The binder covers a largely helical surface of the polyketide synthase CurG from Streptomycetaceae, along with adjoining loops and parts of nearby strands.

The target sequence, possibly a single domain, is: MHHALIVARIARSPAQDIAGVFAASDPGELRHLVGVTQRSLFQFGDVYMHFIEAGAGPGPRIAKVTGHPEFVDISRKLEAYVSPYDPQTWRSPRDAMGRCFYHWERD

The starting binder is a nanobody: QWQLVESGGGLVQAGGSLRLSCTASGFTVSDFAMGWYRQTAGNEREWVAFINTGGITYYADSVKGRFTISRDNAKNTVYLQMNSLKPEDTAVYYCAADSLFPPKISWGQGTPVTVSS

This is the structural model for those sequences.
């Protein structure tokens, strides 16, 4: 299993709206094409954390479906609520990915 | 800091062609899904065509077979070749860069396209 953690800033009080967008999308084909087996969204203060579990590396599979109208539609719906963690250093989607520096998993 | 500058819009007769260009500065077009929306007065922007980081292209049903999106990474530019234009293609065309991580769409200023009957 592969994991990704996306870190960003979140506007005040939109968690239910954000959850609704993914709840509408996750039963569908886009989630299947990426191979997501778990999605969890966390807020701590103004920090947004988006955890993904997938059977194959989710980054490369996400890159194959970017531009898909359902994928872009999610971005349009959420851009009012979520923004780059540090706008001055963010230059690509990869810059929002957390660096995994320890992983343990039961065999 | 990030800018998208469109060009190539104008007036054209139905059945004609135009090529729109969008040049990015401040970021690399191949790192994002890049594409085009269009907007008519009183309506929300309509998704038109996108090319993703891997070069896969997507088109709205209304433009399939008539429009072609492409990317030139050396020029940091995306193009929309619009053929067999119809009056219903009349709109302001916006270049867009899309990301979900985090959710963000960056927009150009728009280039008007008018297709006369």
């Amino acid at each position: 299993m592969h994991h990704a953690l996306i870190v960003a800033r979140i506007a005040r009080s939109p968690a239910q709206d954000i959850a609704g967008v993914f709840a509408a999308s996750d039963p569908g084909e886009l989630r299947h094409l990426v191979g997501v087996t778990q999605r969890s969204l966390f807020q701590f203060g103004d920090v947004y954390m988006h955890f993904i579990e997938a059977g194959a590396g989710p980054g490369p599979r996400i890159a194959k479906v970017t531009g898909h109208p359902e994928f872009v539609d999610i971005s349009r719906k959420l851009e009012a609520y979520v923004s780059p963690y540090d706008p001055q250093t963010w230059r690509s989607p990869r810059d929002a990915m957390g660096r995994c520096f320890y992983h343990w998993e039961r065999d | 800091q990030w800018q998208l500058v469109e060009s190539g819009g104008g007036l054209v007769q139905a059945g004609g062609s135009l090529r729109l260009s969008c040049t990015a500065s401040g970021f690399t077009v191949s790192d994002f899904a890049m594409g085009w929306y269009r907007q008519t007065a009183g309506n929300e922007r309509e998704w038109v065509a996108f090319i993703n980081t891997g070069g896969i292209t997507y088109y709205a049903d209304s433009v399939k077979g008539r429009f072609t999106i492409s990317r030139d990474n050396a020029k940091n530019t995306v193009y929309l070749q619009m053929n067999s234009l119809k009056p219903e293609d009349t709109a302001v065309y916006y270049c867009a860069a899309d990301s979900l991580f985090p959710p963000k769409i960056s927009w150009g200023q728009g280039t008007p396209v008018t297709v006369s009957s």

All structures here are predictions, and the outcomes are computed from them rather than measured. Numbering runs sequentially along each chain, and residues belong to the binder unless marked as the target's.

What's the likely effect of N52->S + L100->E on the starting design? Likely a large loss in binding. In CDR2, N52 hydrogen-bonds to the backbone of target K64 and T66, while L100 in CDR3 rests against target F71 and I74. The variant cannot be placed reliably, but a charge among those hydrophobic side chains is plausibly costly.

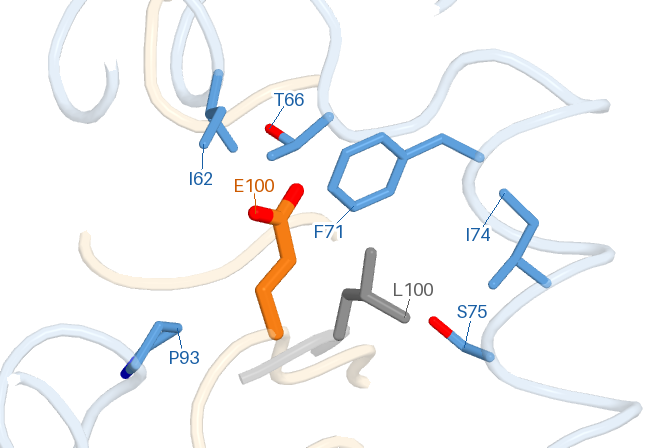
L100->E is overlaid on the earlier pose near target F71 and I74, with the old side chain gray, the new one orange and target residues blue. Here and below, any dashes link polar atoms that lie close in one sampled model; the text follows the consensus of the predictions, so the two can differ.

Up, down or flat: where does predicted binding go with D98->A + F101->W? Down. In CDR3, D98 hydrogen-bonds to target S75, and F101 reaches target I6, I52, I62 and P93. Alanine cannot make that bond and tryptophan may be too large, though no dependable structure supports either explanation.

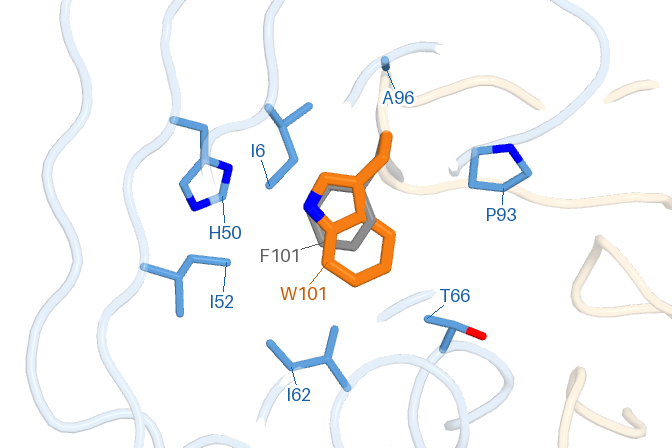
F101->W is shown near target I6, I52 and P93.

What affinity change is expected for F50->L + G54->W + L100->S? A large decrease. In CDR2, F50 lies against target G67 and V72, and G54 grazes target A63. The new contacts are uncertain, but serine would offer target F71 and I74 less hydrophobic surface than L100 does.

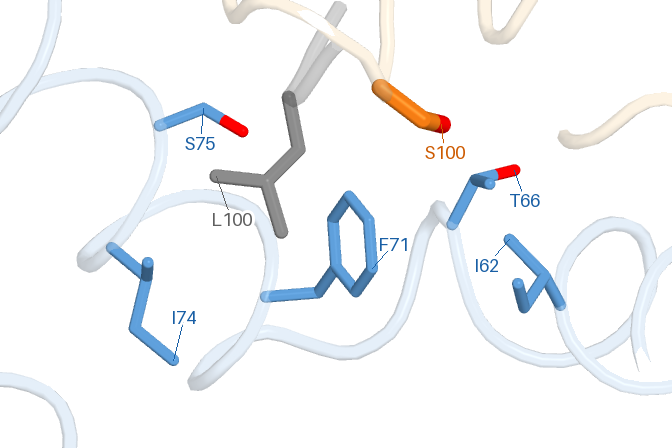
L100->S is shown beside target F71 and I74.

Does Y58->N + I105->W tighten or loosen the modelled complex? It loosens it greatly. Y58 in CDR2 covers target G67 and H68, while I105 in CDR3 meets target S75, R76 and E79. Without a trustworthy pose, the lost ring at 58 and the added bulk at 105 are both possible causes.

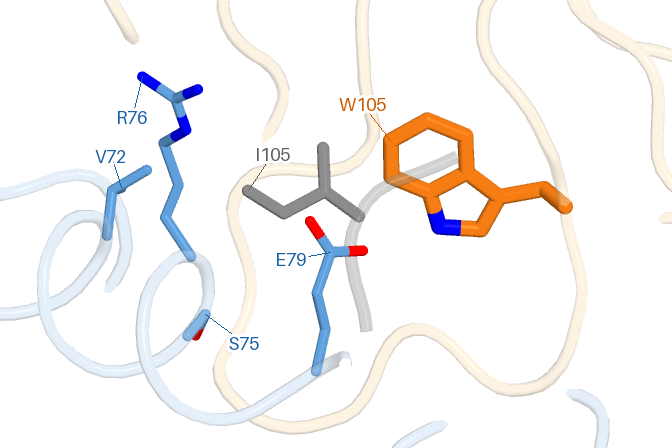
I105->W is overlaid on the earlier pose near target R76 and E79.

What's the predicted binding outcome of D31->L + Y58->D + P102->M? A sharp reduction. D31 in CDR1 touches target S92, and P102 in CDR3 nestles among target A8, S83, P84 and W90. The variant's placement is unresolved; losing proline's rigidity or the Y58 ring could each hurt.

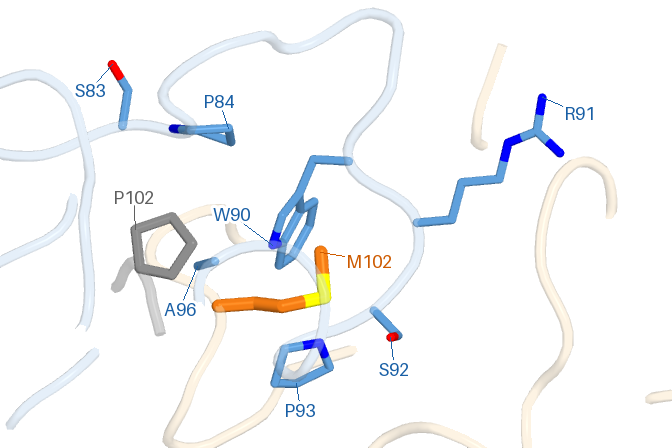
P102->M is overlaid on the earlier pose near target P84 and W90.

How would D98->E + L100->F change modelled engagement with the target? It weakens it markedly. D98 sits against target V72 and S75, and L100 against target F71 and I74. Both replacements are larger and may crowd this helix, although no reliable pose emerges.

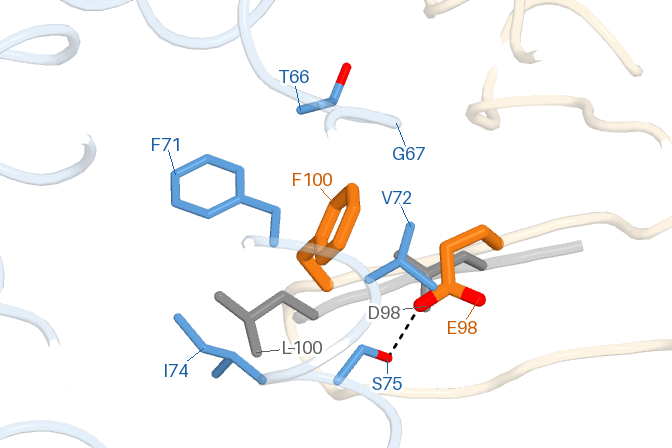
D98->E + L100->F is shown with target F71, V72 and S75.

What's the likely effect of N52->S + D98->I? Likely a large gain in binding. S52 hydrogen-bonds to the backbone of target A63 and K64, where asparagine bonded to target K64 and T66, and neighbouring T53 gains bonds to target T66. I98 gives up the bond to target S75 but stays against target V72, a natural hydrophobic partner. Either replacement could drive the gain, and both carry forward in the best design so far.

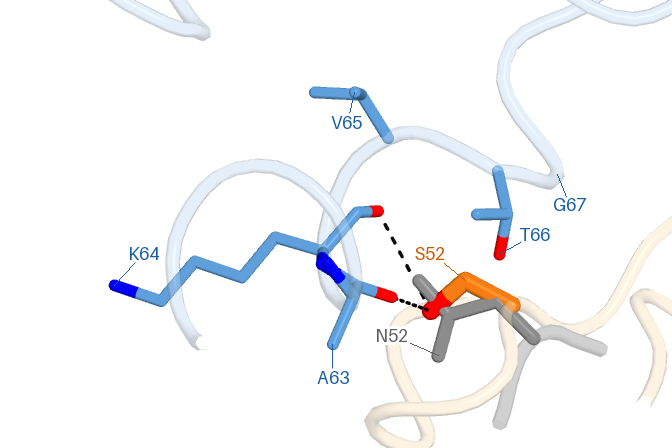
N52->S is shown beside target A63, K64 and T66.

Does A33->L + F50->H + Y58->S send predicted binding up, down or nowhere? Far down. L33 in CDR1 keeps contact with target T66 and adds target F71. However, F50 and Y58 together covered target G67, H68, P69 and V72, a patch that H50 and S58 hardly reach. That lost aromatic cover probably contributes.

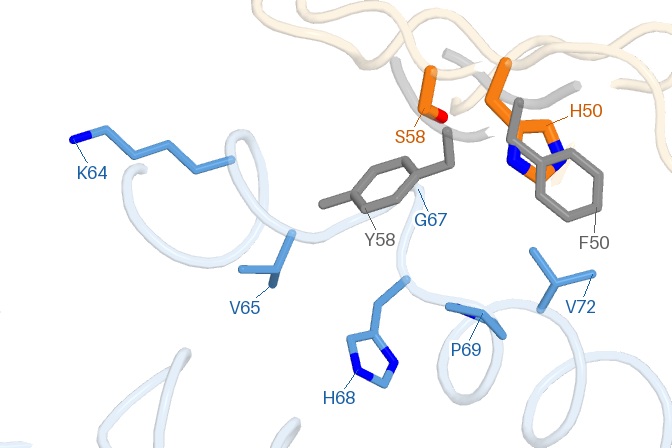
F50->H + Y58->S is shown near target G67, H68, P69 and V72.

What affinity change is expected for A33->T + I56->T + K104->R? An increase. T33 adds hydrogen bonds to target T66 and contact with target G67. T56 in CDR2 meets target K64 as isoleucine did, and R104 in CDR3 reaches target P84 as well as W90. Their contributions cannot be separated, and all three join the best design so far.

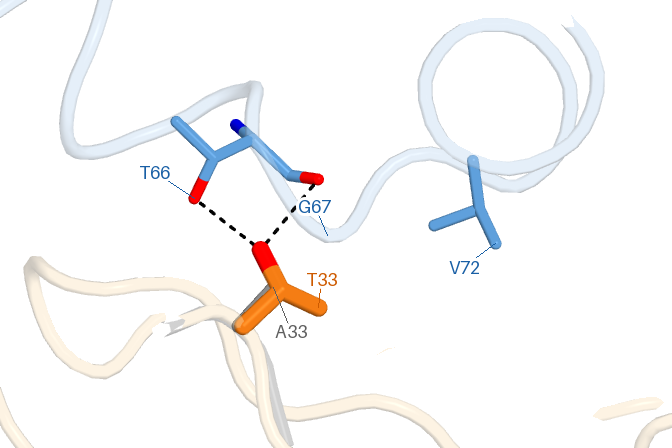
A33->T is shown beside target T66 and G67.

Does F50->L + S52->P tighten or loosen the computed complex? It loosens it severely. L50 retains target P69 and V72 but loses target G67. P52 touches that glycine, yet cannot donate serine's hydrogen bonds to the backbone of target A63 and K64, which may be part of the cost.

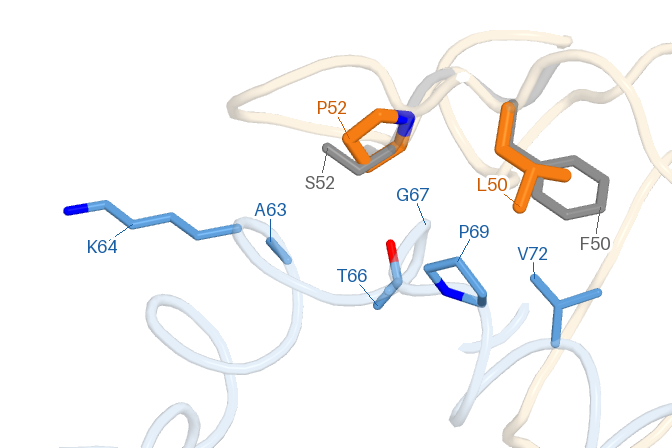
F50->L + S52->P is shown with target A63, K64, G67 and V72.

What's the predicted binding outcome of T53->Q + G54->Y? A large reduction. Q53 hydrogen-bonds to target T66, and Y54 leans on target A63 and K64. However, the earlier backbone bonds from 53 to target T66 and from 54 to target A63 disappear, suggesting that bulk disturbs this turn's close fit.

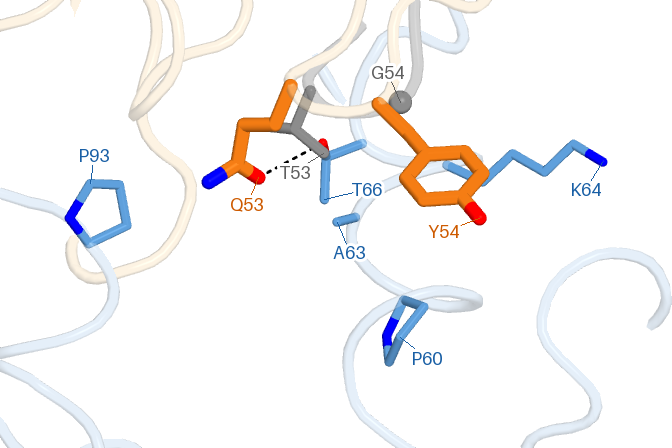
T53->Q + G54->Y is shown near target A63, K64 and T66.

How would T33->P + T53->V + L100->F change modelled engagement? It weakens it. P33 loses threonine's hydrogen bonds to target T66, while V53 preserves its backbone bond there. F100 keeps target F71 but loses target I74 and S75, so leucine may fit this helix better.

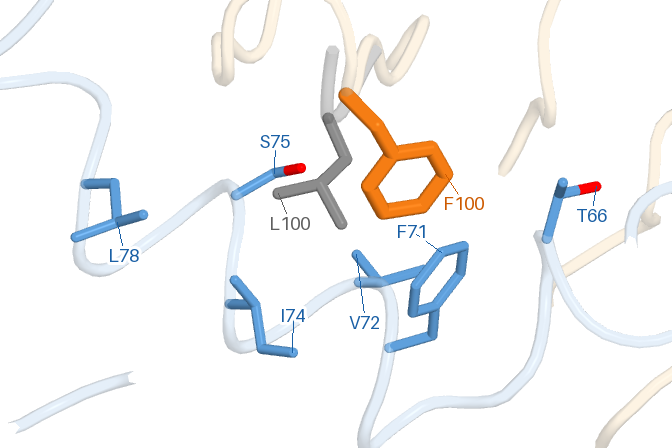
L100->F is shown beside target F71, I74 and S75.

What's the likely effect of I98->L + S99->T? Likely a loss in binding. Where I98 sat against target V72, L98 only brushes target V72 and R76. T99 keeps serine's contacts with target S75 and W90 and adds target P93. Poorer packing at 98 is a reasonable, though unisolated, explanation.

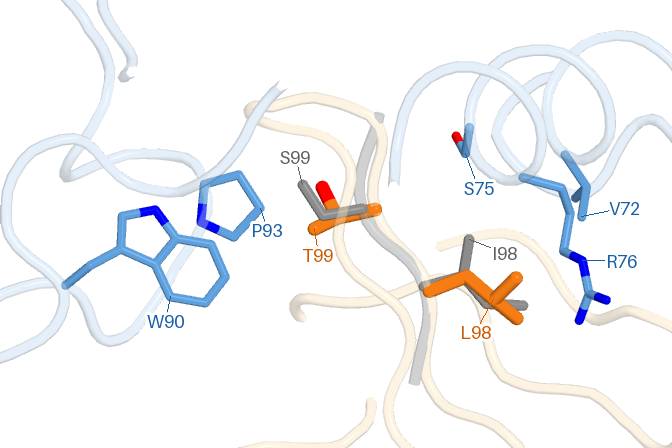
I98->L + S99->T is shown with target V72, S75 and W90.

Up, down or flat: how does predicted binding respond to T53->F + G54->M? Steeply down. Both new side chains touch target A63, and F53 also meets target T66, but the turn's backbone bonds to those residues vanish again. Extra packing seems a poor substitute for them.

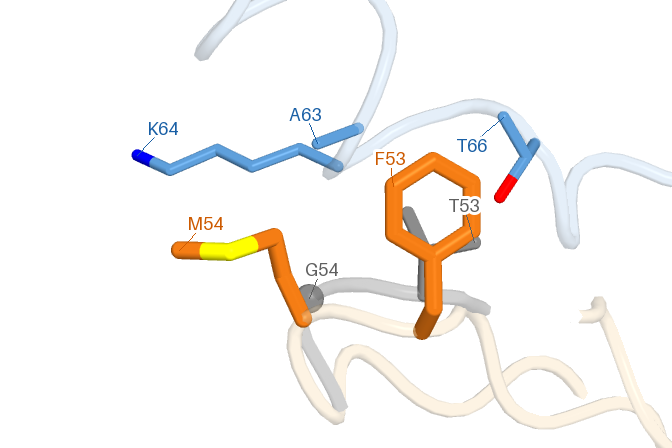
T53->F + G54->M is shown near target A63, K64 and T66.

What affinity change is expected for D31->S + S52->T? A large decrease. D31 contacts target S92, and S52 bonds to the backbone of target A63 and K64. Threonine's extra methyl might crowd that backbone, or the charge at 31 might matter, but the variant's pose is too uncertain to tell.

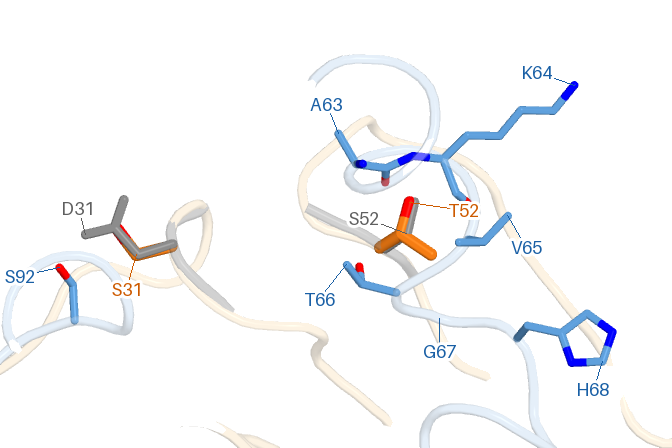
D31->S + S52->T is overlaid on the earlier pose near target A63, K64 and S92.

Does V29->F + T33->A + R104->K tighten or loosen the modelled complex? It tightens it, and all three replacements are kept. F29 in CDR1, like valine, has no consistent target contact. A33 loses the hydrogen bonds to target T66, and K104 loses target P84, so direct contacts do not explain the gain. New hydrogen bonds from T28 to target R91 and from D31 to target S92 suggest that CDR1 settles differently.

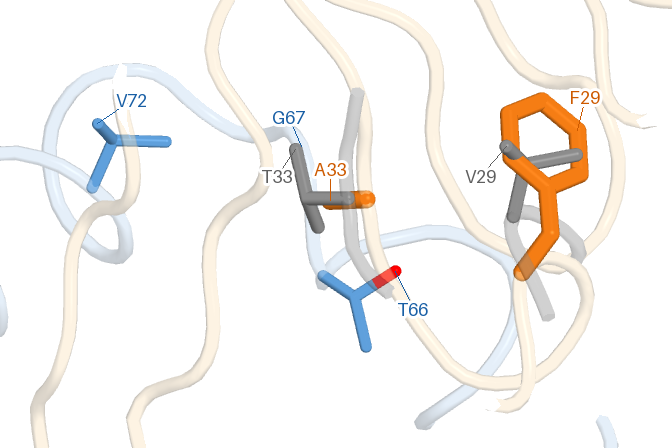
V29->F + T33->A is shown with target T66, G67 and V72.

This variant is the best overall, with predicted binding far better than the start's. It differs from the start by V29->F + N52->S + I56->T + D98->I, giving: QWQLVESGGGLVQAGGSLRLSCTASGFTFSDFAMGWYRQTAGNEREWVAFISTGGTTYYADSVKGRFTISRDNAKNTVYLQMNSLKPEDTAVYYCAAISLFPPKISWGQGTPVTVSS

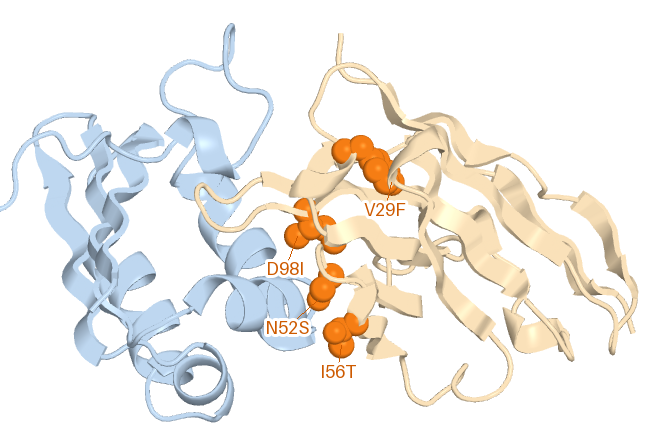
The whole final complex shows the target in pale blue and the binder in pale orange, with side chains that differ from the start as orange spheres.

Against this target, the predictions favor a largely hydrophobic CDR3: I98 on target V72, L100 on target F71 and I74, F101 toward target I6 and I52, P102 by target P84 and W90, and P103 and I105 around target E79. In CDR2, they favor aromatic F50 and Y58 over the target stretch from G67 to V72, with small S52, T53 and G54 hydrogen-bonding to the target backbone from A63 to G67. In CDR1, T28 and D31 supply polar contacts to target R91 and S92, while aromatic F32 covers the same loop. Alanine or threonine is tolerated at 33, as is lysine or arginine at 104.

The predictions argue against bulk at 53 and 54, proline or threonine at 52, loss of the large rings at 50 and 58, and polar or larger side chains at 100. Because every variant combines replacements, these preferences are inferred from patterns across the series.